The surface covered by this antibody Fv was a mostly helical patch of the target, bordered by a short strand and neighbouring loops, where hydrophobic side chains lay among charged ones and exposed backbone. The target was a DUF2442 domain-containing protein from Cylindrospermopsis.

Target sequence: MIRVFTVVAESDFHLILRFSNDEKRRFDMRPYLDMTVFQPLKNPGFFGLASVNYGTVVWPGEIDIAPETLYELSVRLPG

Starting design: VH: EVQLVQSGAEVKKPGESLKISCKGSGYNLINSLIGWVRQMPGKGLEWMGIIDIGEGVTRYSPSFQGQVTISADKSITTAYLQWSSLKASDTAMYYCAREDDSGAFDYWGQGTLVTVSS VL: DIVMTQTPLSSPVTLGQPASISCRSSQSLLLNEDDTYLSWLQQRPGQPPRLLIYDASNRFSGVPDRFSGSGAGTDFTLKISRVEAEDVGVYYCMQSFSPLVTFGGGTKVEIK

Computed backbone of the complex, before any changes:
Amino acid sequence: MIRVFTVVAESDFHLILRFSNDEKRRFDMRPYLDMTVFQPLKNPGFFGLASVNYGTVVWPGEIDIAPETLYELSVRLPG
Amino acid sequence: EVQLVQSGAEVKKPGESLKISCKGSGYNLINSLIGWVRQMPGKGLEWMGIIDIGEGVTRYSPSFQGQVTISADKSITTAYLQWSSLKASDTAMYYCAREDDSGAFDYWGQGTLVTVSS
Amino acid sequence: DIVMTQTPLSSPVTLGQPASISCRSSQSLLLNEDDTYLSWLQQRPGQPPRLLIYDASNRFSGVPDRFSGSGAGTDFTLKISRVEAEDVGVYYCMQSFSPLVTFGGGTKVEIK
Repeated sequence: MIRVFTVVAESDFHLILRFSNDEKRRFDMRPYLDMTVFQPLKNPGFFGLASVNYGTVVWPGEIDIAPETLYELSVRLPG
Repeated sequence: EVQLVQSGAEVKKPGESLKISCKGSGYNLINSLIGWVRQMPGKGLEWMGIIDIGEGVTRYSPSFQGQVTISADKSITTAYLQWSSLKASDTAMYYCAREDDSGAFDYWGQGTLVTVSS
Repeated sequence: DIVMTQTPLSSPVTLGQPASISCRSSQSLLLNEDDTYLSWLQQRPGQPPRLLIYDASNRFSGVPDRFSGSGAGTDFTLKISRVEAEDVGVYYCMQSFSPLVTFGGGTKVEIK
């Protein structure tokens, strides 16, 4: 079961993630920001408050995204 | 109407602690993001960080990470900015501002002047 | 960090004449061809900043129509069509495209 260990929100609505398998990955949130549930994340200040809870990325207001989605749709980074 | 009222001016000595406040009123402040902005005498604006008052989650500018603490008390819709040990270089005007859904700072507090001198 | 560069540093103008302030960002502030995370603030002497323009071109509530914003991508302009005495102050552009908010260095508008 893949889990997120750390998250850092970057500019241009990207997340830098480290997963339970020790992979570092970059996730592009831009394609999903027009979905109703994610609309509040179009505020970059709000997007910047990403944190890890329950093994995945969570924002204030109980906004989250499944760790498998983050893993499968991200790009692996060196290191 | 949204209003942000800040605590009064402070005169402090180096090494002293300080906590200043920003109290909000008006609709929907529970879900508001409050940012802190420093303006040194005669200088421009510097973003220090932001907090979600409802859950207390913060993000700091790298320049201010470890230098200040931003916190909130949602029961009174108040954000705080605090120093554990003030320096003379902390002398500045400090503003709080609300970030709206568009990412703009639409309402600003009146400012809190902090003077740190021996 | 997204660097915001304002010009001019000072803009002395004659009452009733136009003023134009430029702001350039080190990267595009546009999301998905729709939202531009550029704001303009006015700070009158001795006062806190106040919001003039958001989303590059939208006037905030209560802002006179002599203020207009334009631009997209990386190059932005604030215009005052006819400067009044109350417009004296420092104007800042601000980007909120990044979680790390940054401001331009400011442009002082003054009456000559």

Every structure was a computed model, and every effect on binding was predicted from those models rather than measured. Numbering runs sequentially along each chain; binder residues are marked VH or VL, and the others are the target's. Each candidate was built on, and compared with, the best design so far, called the reference.

## Candidate 1

Changing VH Asp100 to Ser left the predicted stability of the complex essentially unchanged. This CDR-H3 residue hydrogen-bonded to target Asn43 through its backbone, which serine could do as well. The starting design remained the reference.

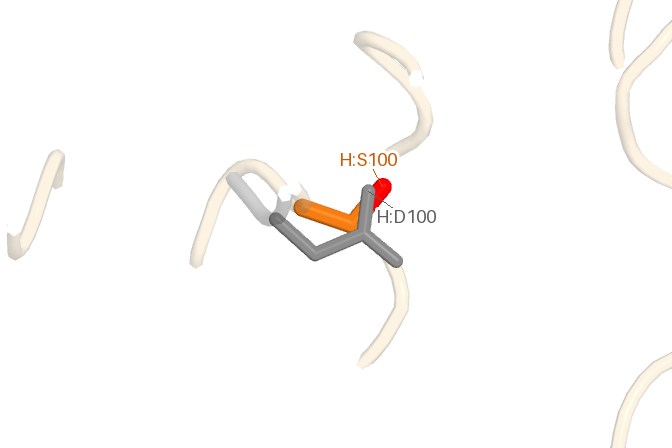
VH Asp100 to Ser, with the old side chain gray and the new one orange; target residues, blue in other close-ups, were too distant to draw. Throughout, dashed lines are the polar contacts of just the one model drawn; the text counts only contacts that most of the models share.

## Candidate 2

Together, VL Asp35 to Gly and VL Pro99 to Ala were predicted to destabilize the complex severely. The aspartate had formed a salt bridge with target Lys42, and the proline had rested against Ala9, Glu10 and Gly48. The candidate could not be placed reliably on the target, and either loss might have been responsible.

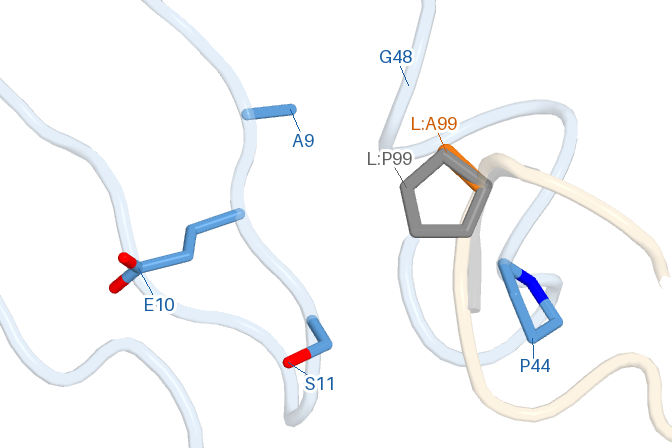
VL Pro99 to Ala, beside target Ala9, Glu10 and Gly48.

## Candidate 3

VH Leu33 to Trp was predicted to destabilize the complex greatly. In CDR-H1, the leucine had lain against target Gly45 and Phe46. No dependable binding arrangement emerged with tryptophan, perhaps because its double ring needed more room than the helix allowed.

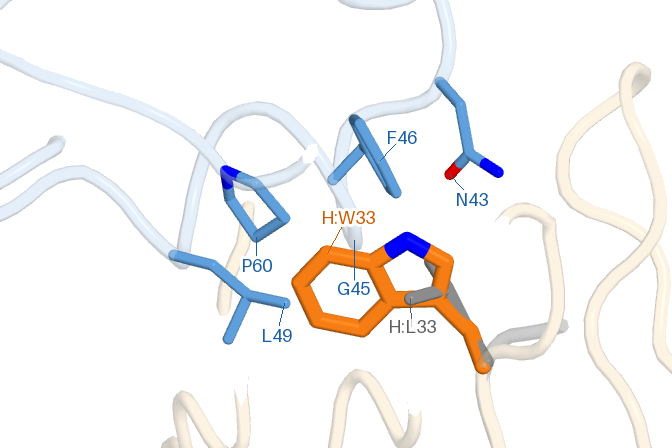
VH Leu33 to Trp, laid onto the reference pose near target Gly45 and Phe46.

## Candidate 4

A large predicted destabilization followed VH Thr58 to Phe with VL Leu31 to Val. The threonine had only grazed target Leu49, whereas the leucine had nestled among target Phe13, Arg30 and Leu33. Valine may have been too short, or phenylalanine too bulky, but the modelled placement was too uncertain to say.

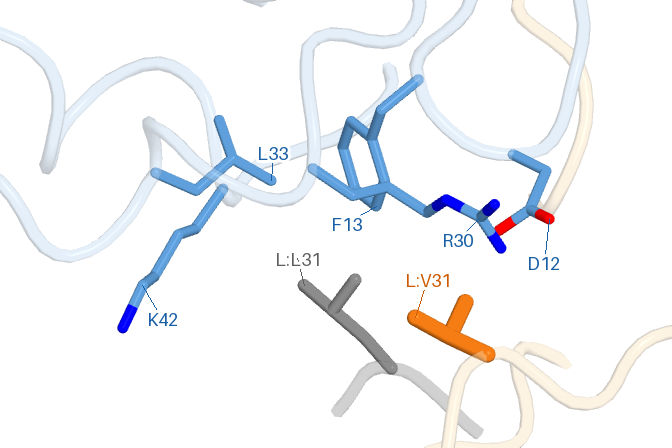
VL Leu31 to Val, near target Phe13, Arg30 and Leu33.

## Candidate 5

Pairing VH Arg59 to Ser with VL Leu31 to Tyr was predicted to destabilize the complex. Tyrosine kept the leucine's partners and added a hydrogen bond to the backbone of target Arg30. Serine, however, lost the arginine's bonds to the backbone of Ala9 and Gly48. Elsewhere, VH Glu55 lost its bond to Gly61, and VL Phe97 came away from Phe13. These losses plausibly outweighed the gain.

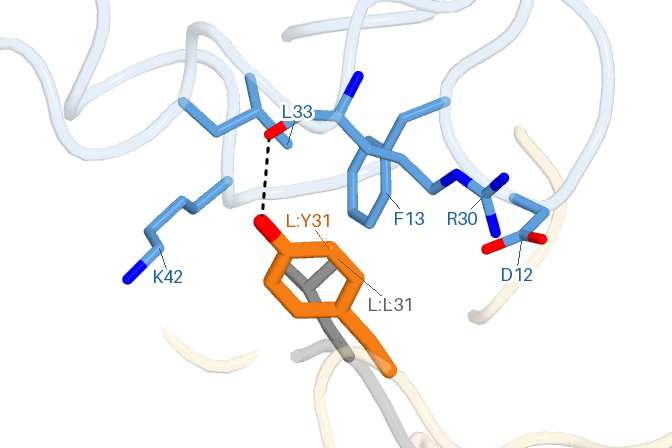
VL Leu31 to Tyr, with target Phe13, Arg30 and Leu33.

## Candidate 6

With VH Asp52 to Tyr and VH Glu55 to Tyr, predicted stability stayed about level. VH Tyr52 reached beyond target Pro60 to Phe46 and Leu49. VH Tyr55 kept the glutamate's contact with Pro60 and its bond to the Gly61 backbone, and also leaned on Gly61. Broader contact brought no evident benefit, and neither edit was kept.

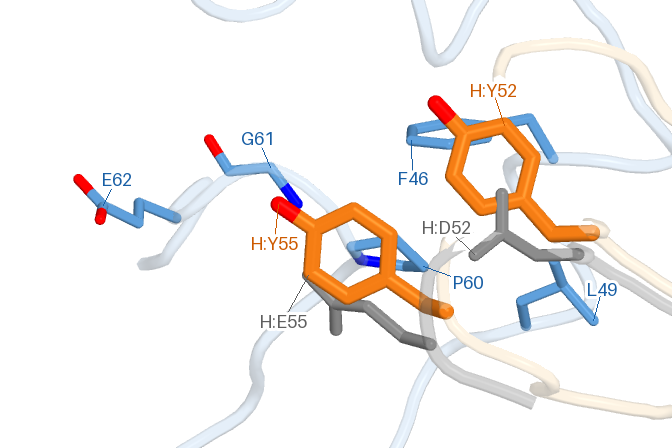
VH Asp52 to Tyr and VH Glu55 to Tyr, near target Phe46, Leu49, Pro60 and Gly61.

## Candidate 7

The edit VH Leu33 to Tyr was predicted to destabilize the complex sharply. Leucine had fitted against target Gly45 and Phe46, but tyrosine, like tryptophan, gave no trustworthy pose. This suggested a space too tight for large aromatic rings.

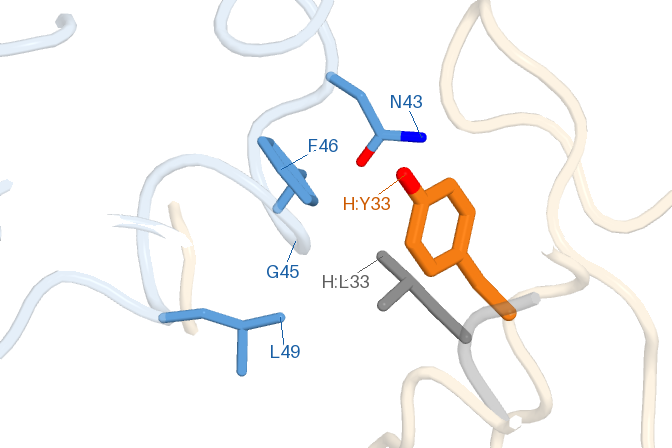
VH Leu33 to Tyr, beside target Gly45 and Phe46.

## Candidate 8

Combining VH Asp52 to Tyr with VH Glu99 to Met was predicted to stabilize the complex greatly. The tyrosine bridged target Phe46 and Pro60, where aspartate had met only Pro60. Methionine, like the glutamate, merely brushed Asn43 and Gly45. Removing acidic groups near a hydrophobic patch may have lowered the cost of shedding water, although neither edit was tested alone. Both entered the new reference.

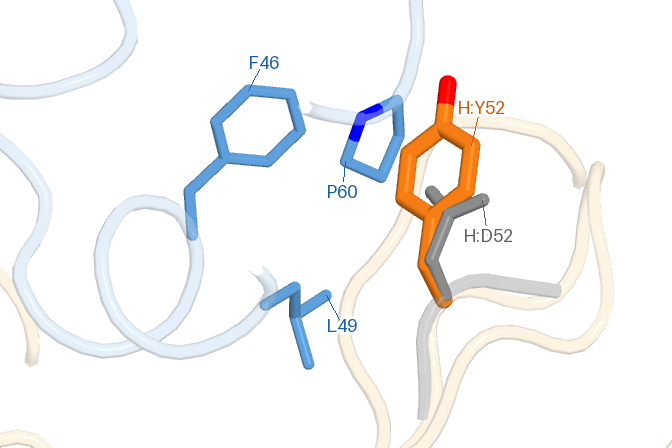
VH Asp52 to Tyr, with target Phe46, Leu49 and Pro60.

## Candidate 9

For VL Phe97 to His with VL Ser98 to Val, the prediction was a strongly destabilized complex. Histidine kept the phenylalanine's contact with target Asp12 but lost Phe13, while valine met Pro44 and Phe47 in place of the serine's partner, Ser11. The new hydrophobic contacts apparently could not replace the original CDR-L3 fit.

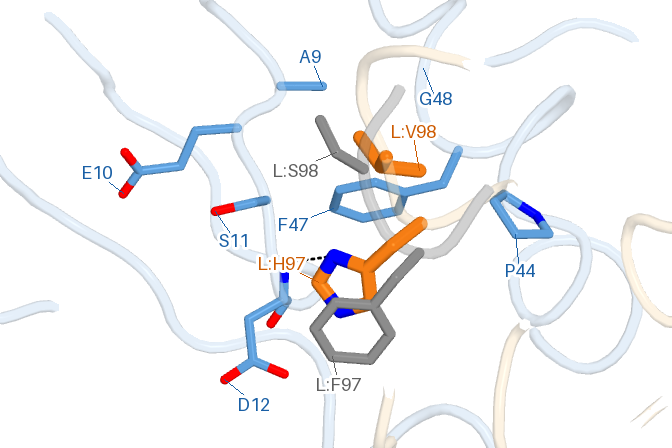
VL Phe97 to His and VL Ser98 to Val, near target Ser11, Asp12, Pro44 and Phe47.

## Candidate 10

On its own, VL Pro99 to Arg was predicted to destabilize the complex heavily. Arginine stayed against target Ala9 and bonded to its backbone, but gave up the proline's contacts with Glu10 and Gly48. VH Arg59 lost its own bond to Ala9, suggesting that the arginines competed. Added packing of VH Arg59 against Gly48 and a bond from VL Asn32 to the Arg30 backbone did not compensate.

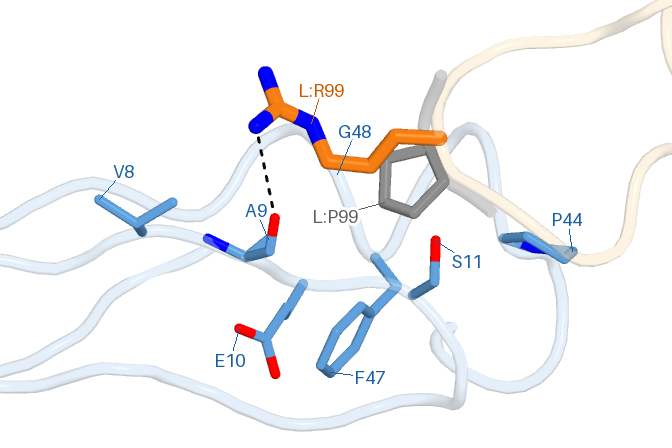
VL Pro99 to Arg, beside target Ala9, Glu10 and Gly48.

## Candidate 11

VH Thr58 to Ser with VH Met99 to Val made little difference to predicted stability. Both positions remained marginal, with serine grazing target Leu49 and valine Asn43, while VH Ile50 replaced VH Leu33 against Gly45. Being uncharged may therefore have mattered more at VH position 99 than being methionine. The reference stood.

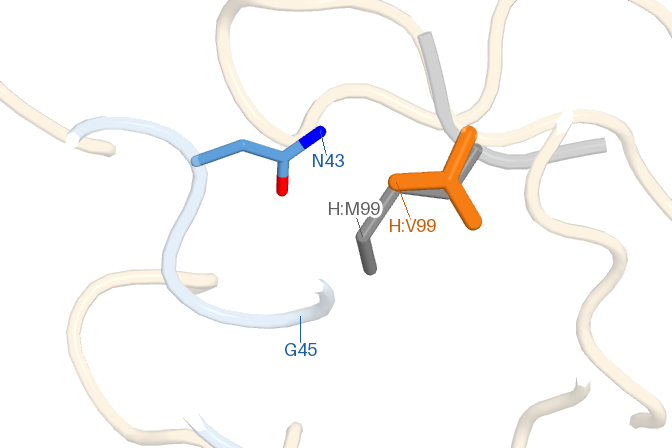
VH Met99 to Val, near target Asn43 and Gly45.

## Candidate 12

VL Leu31 to Ile and VL Pro99 to Tyr together brought a large predicted destabilization. Isoleucine kept target Phe13 and Arg30 but lost target Leu33; tyrosine kept Ala9 and Glu10 but lost Gly48. VH Arg59 again lost its bond to Ala9, although it gained packing against Gly48, as VH Met99 did against Asn43. Bulk at VL position 99 may have disturbed that bond, though the isoleucine could also have contributed to the outcome.

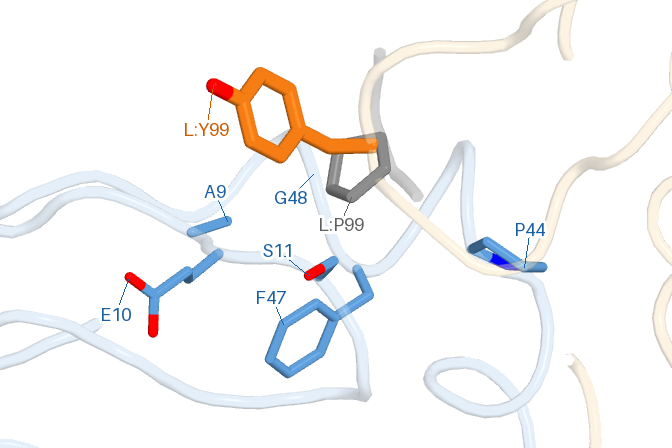
VL Pro99 to Tyr, with target Ala9, Glu10 and Gly48.

## Candidate 13

The pair VH Asp100 to Glu and VL Leu30 to Asp was predicted to stabilize the complex. Glutamate preserved the backbone hydrogen bond to target Asn43, and VL position 30 made no lasting target contact before or after. The contacts did not explain the gain. Both edits were carried forward.

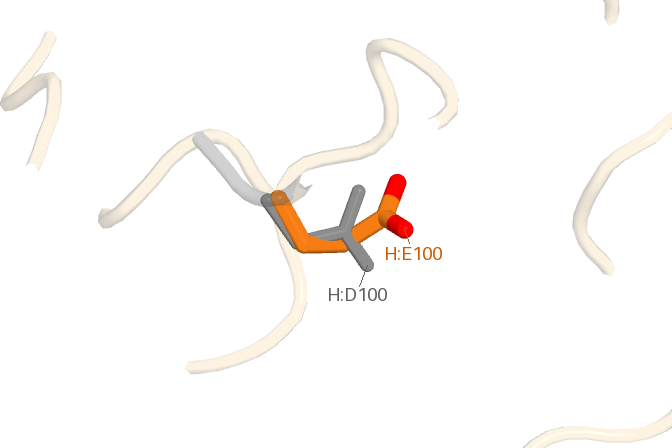
VH Asp100 to Glu, with no target residue close enough to draw.

## Candidate 14

Changing VH Gly103 to Ala stabilized the complex in the prediction. Either residue only skimmed target Asn43 and Pro44, so no new contact accounted for it. Alanine allows fewer backbone conformations than glycine and may have steadied CDR-H3. This candidate became the reference.

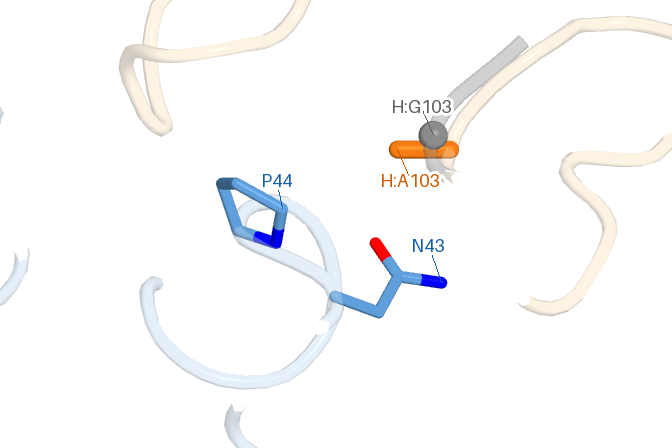
VH Gly103 to Ala, near target Asn43 and Pro44.

## Candidate 15

VH Leu33 to Val with VL Ser96 to Met was predicted to destabilize the complex severely. Leucine had pressed against target Phe46, whereas valine scarcely reached Phe46 and Leu49. Methionine, like serine, only brushed Pro44. New contacts from VH Ile50 to Gly45 and Leu49, and from VH Met99 to Asn43, did not offset the loss. The shorter valine was a plausible cause, though it was not tested alone.

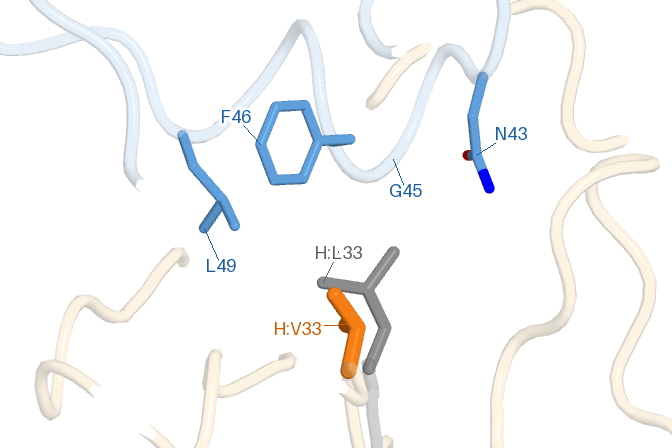
VH Leu33 to Val, beside target Gly45, Phe46 and Leu49.

## The resulting design

Candidate 14 ranked best overall, with far greater predicted stability than the start. It carried VH Asp52 to Tyr, VH Glu99 to Met, VH Asp100 to Glu, VH Gly103 to Ala and VL Leu30 to Asp.

Final sequence: VH: EVQLVQSGAEVKKPGESLKISCKGSGYNLINSLIGWVRQMPGKGLEWMGIIYIGEGVTRYSPSFQGQVTISADKSITTAYLQWSSLKASDTAMYYCARMEDSAAFDYWGQGTLVTVSS VL: DIVMTQTPLSSPVTLGQPASISCRSSQSLDLNEDDTYLSWLQQRPGQPPRLLIYDASNRFSGVPDRFSGSGAGTDFTLKISRVEAEDVGVYYCMQSFSPLVTFGGGTKVEIK

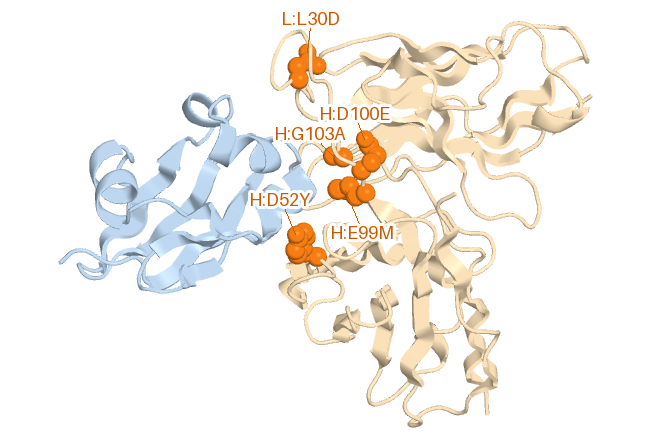
The final complex, with the target pale blue, the binder pale orange and side chains differing from the start as orange spheres.

Against this target, the predictions favored closely fitted hydrophobic side chains: VH Leu33 on Phe46, VH Tyr52 across Phe46 and Pro60, and VH Val57 on Leu49 and Pro60. VL Leu31, VL Tyr37 and VL Phe97 surrounded Phe13, while the compact VL Ser98 and VL Pro99 lay along the strand.

The favored polar contacts largely involved target backbone, with VH Arg59 bonding to Ala9 and Gly48, VH Glu55 to Gly61 and VL Tyr37 to Lys42. VL Asp35 supplied a negative charge opposite that lysine. In CDR-H3, the best models combined an uncharged VH position 99, a backbone bond from VH position 100 to Asn43, and VH Ala103.

The predictions most clearly disfavored large aromatics at VH position 33 and arginine at VL position 99. Paired edits also cautioned, less directly, against shortening VH Leu33 or VH Arg59, removing the VL Asp35 charge, or replacing VL Leu31 or the stretch from VL Phe97 to VL Pro99.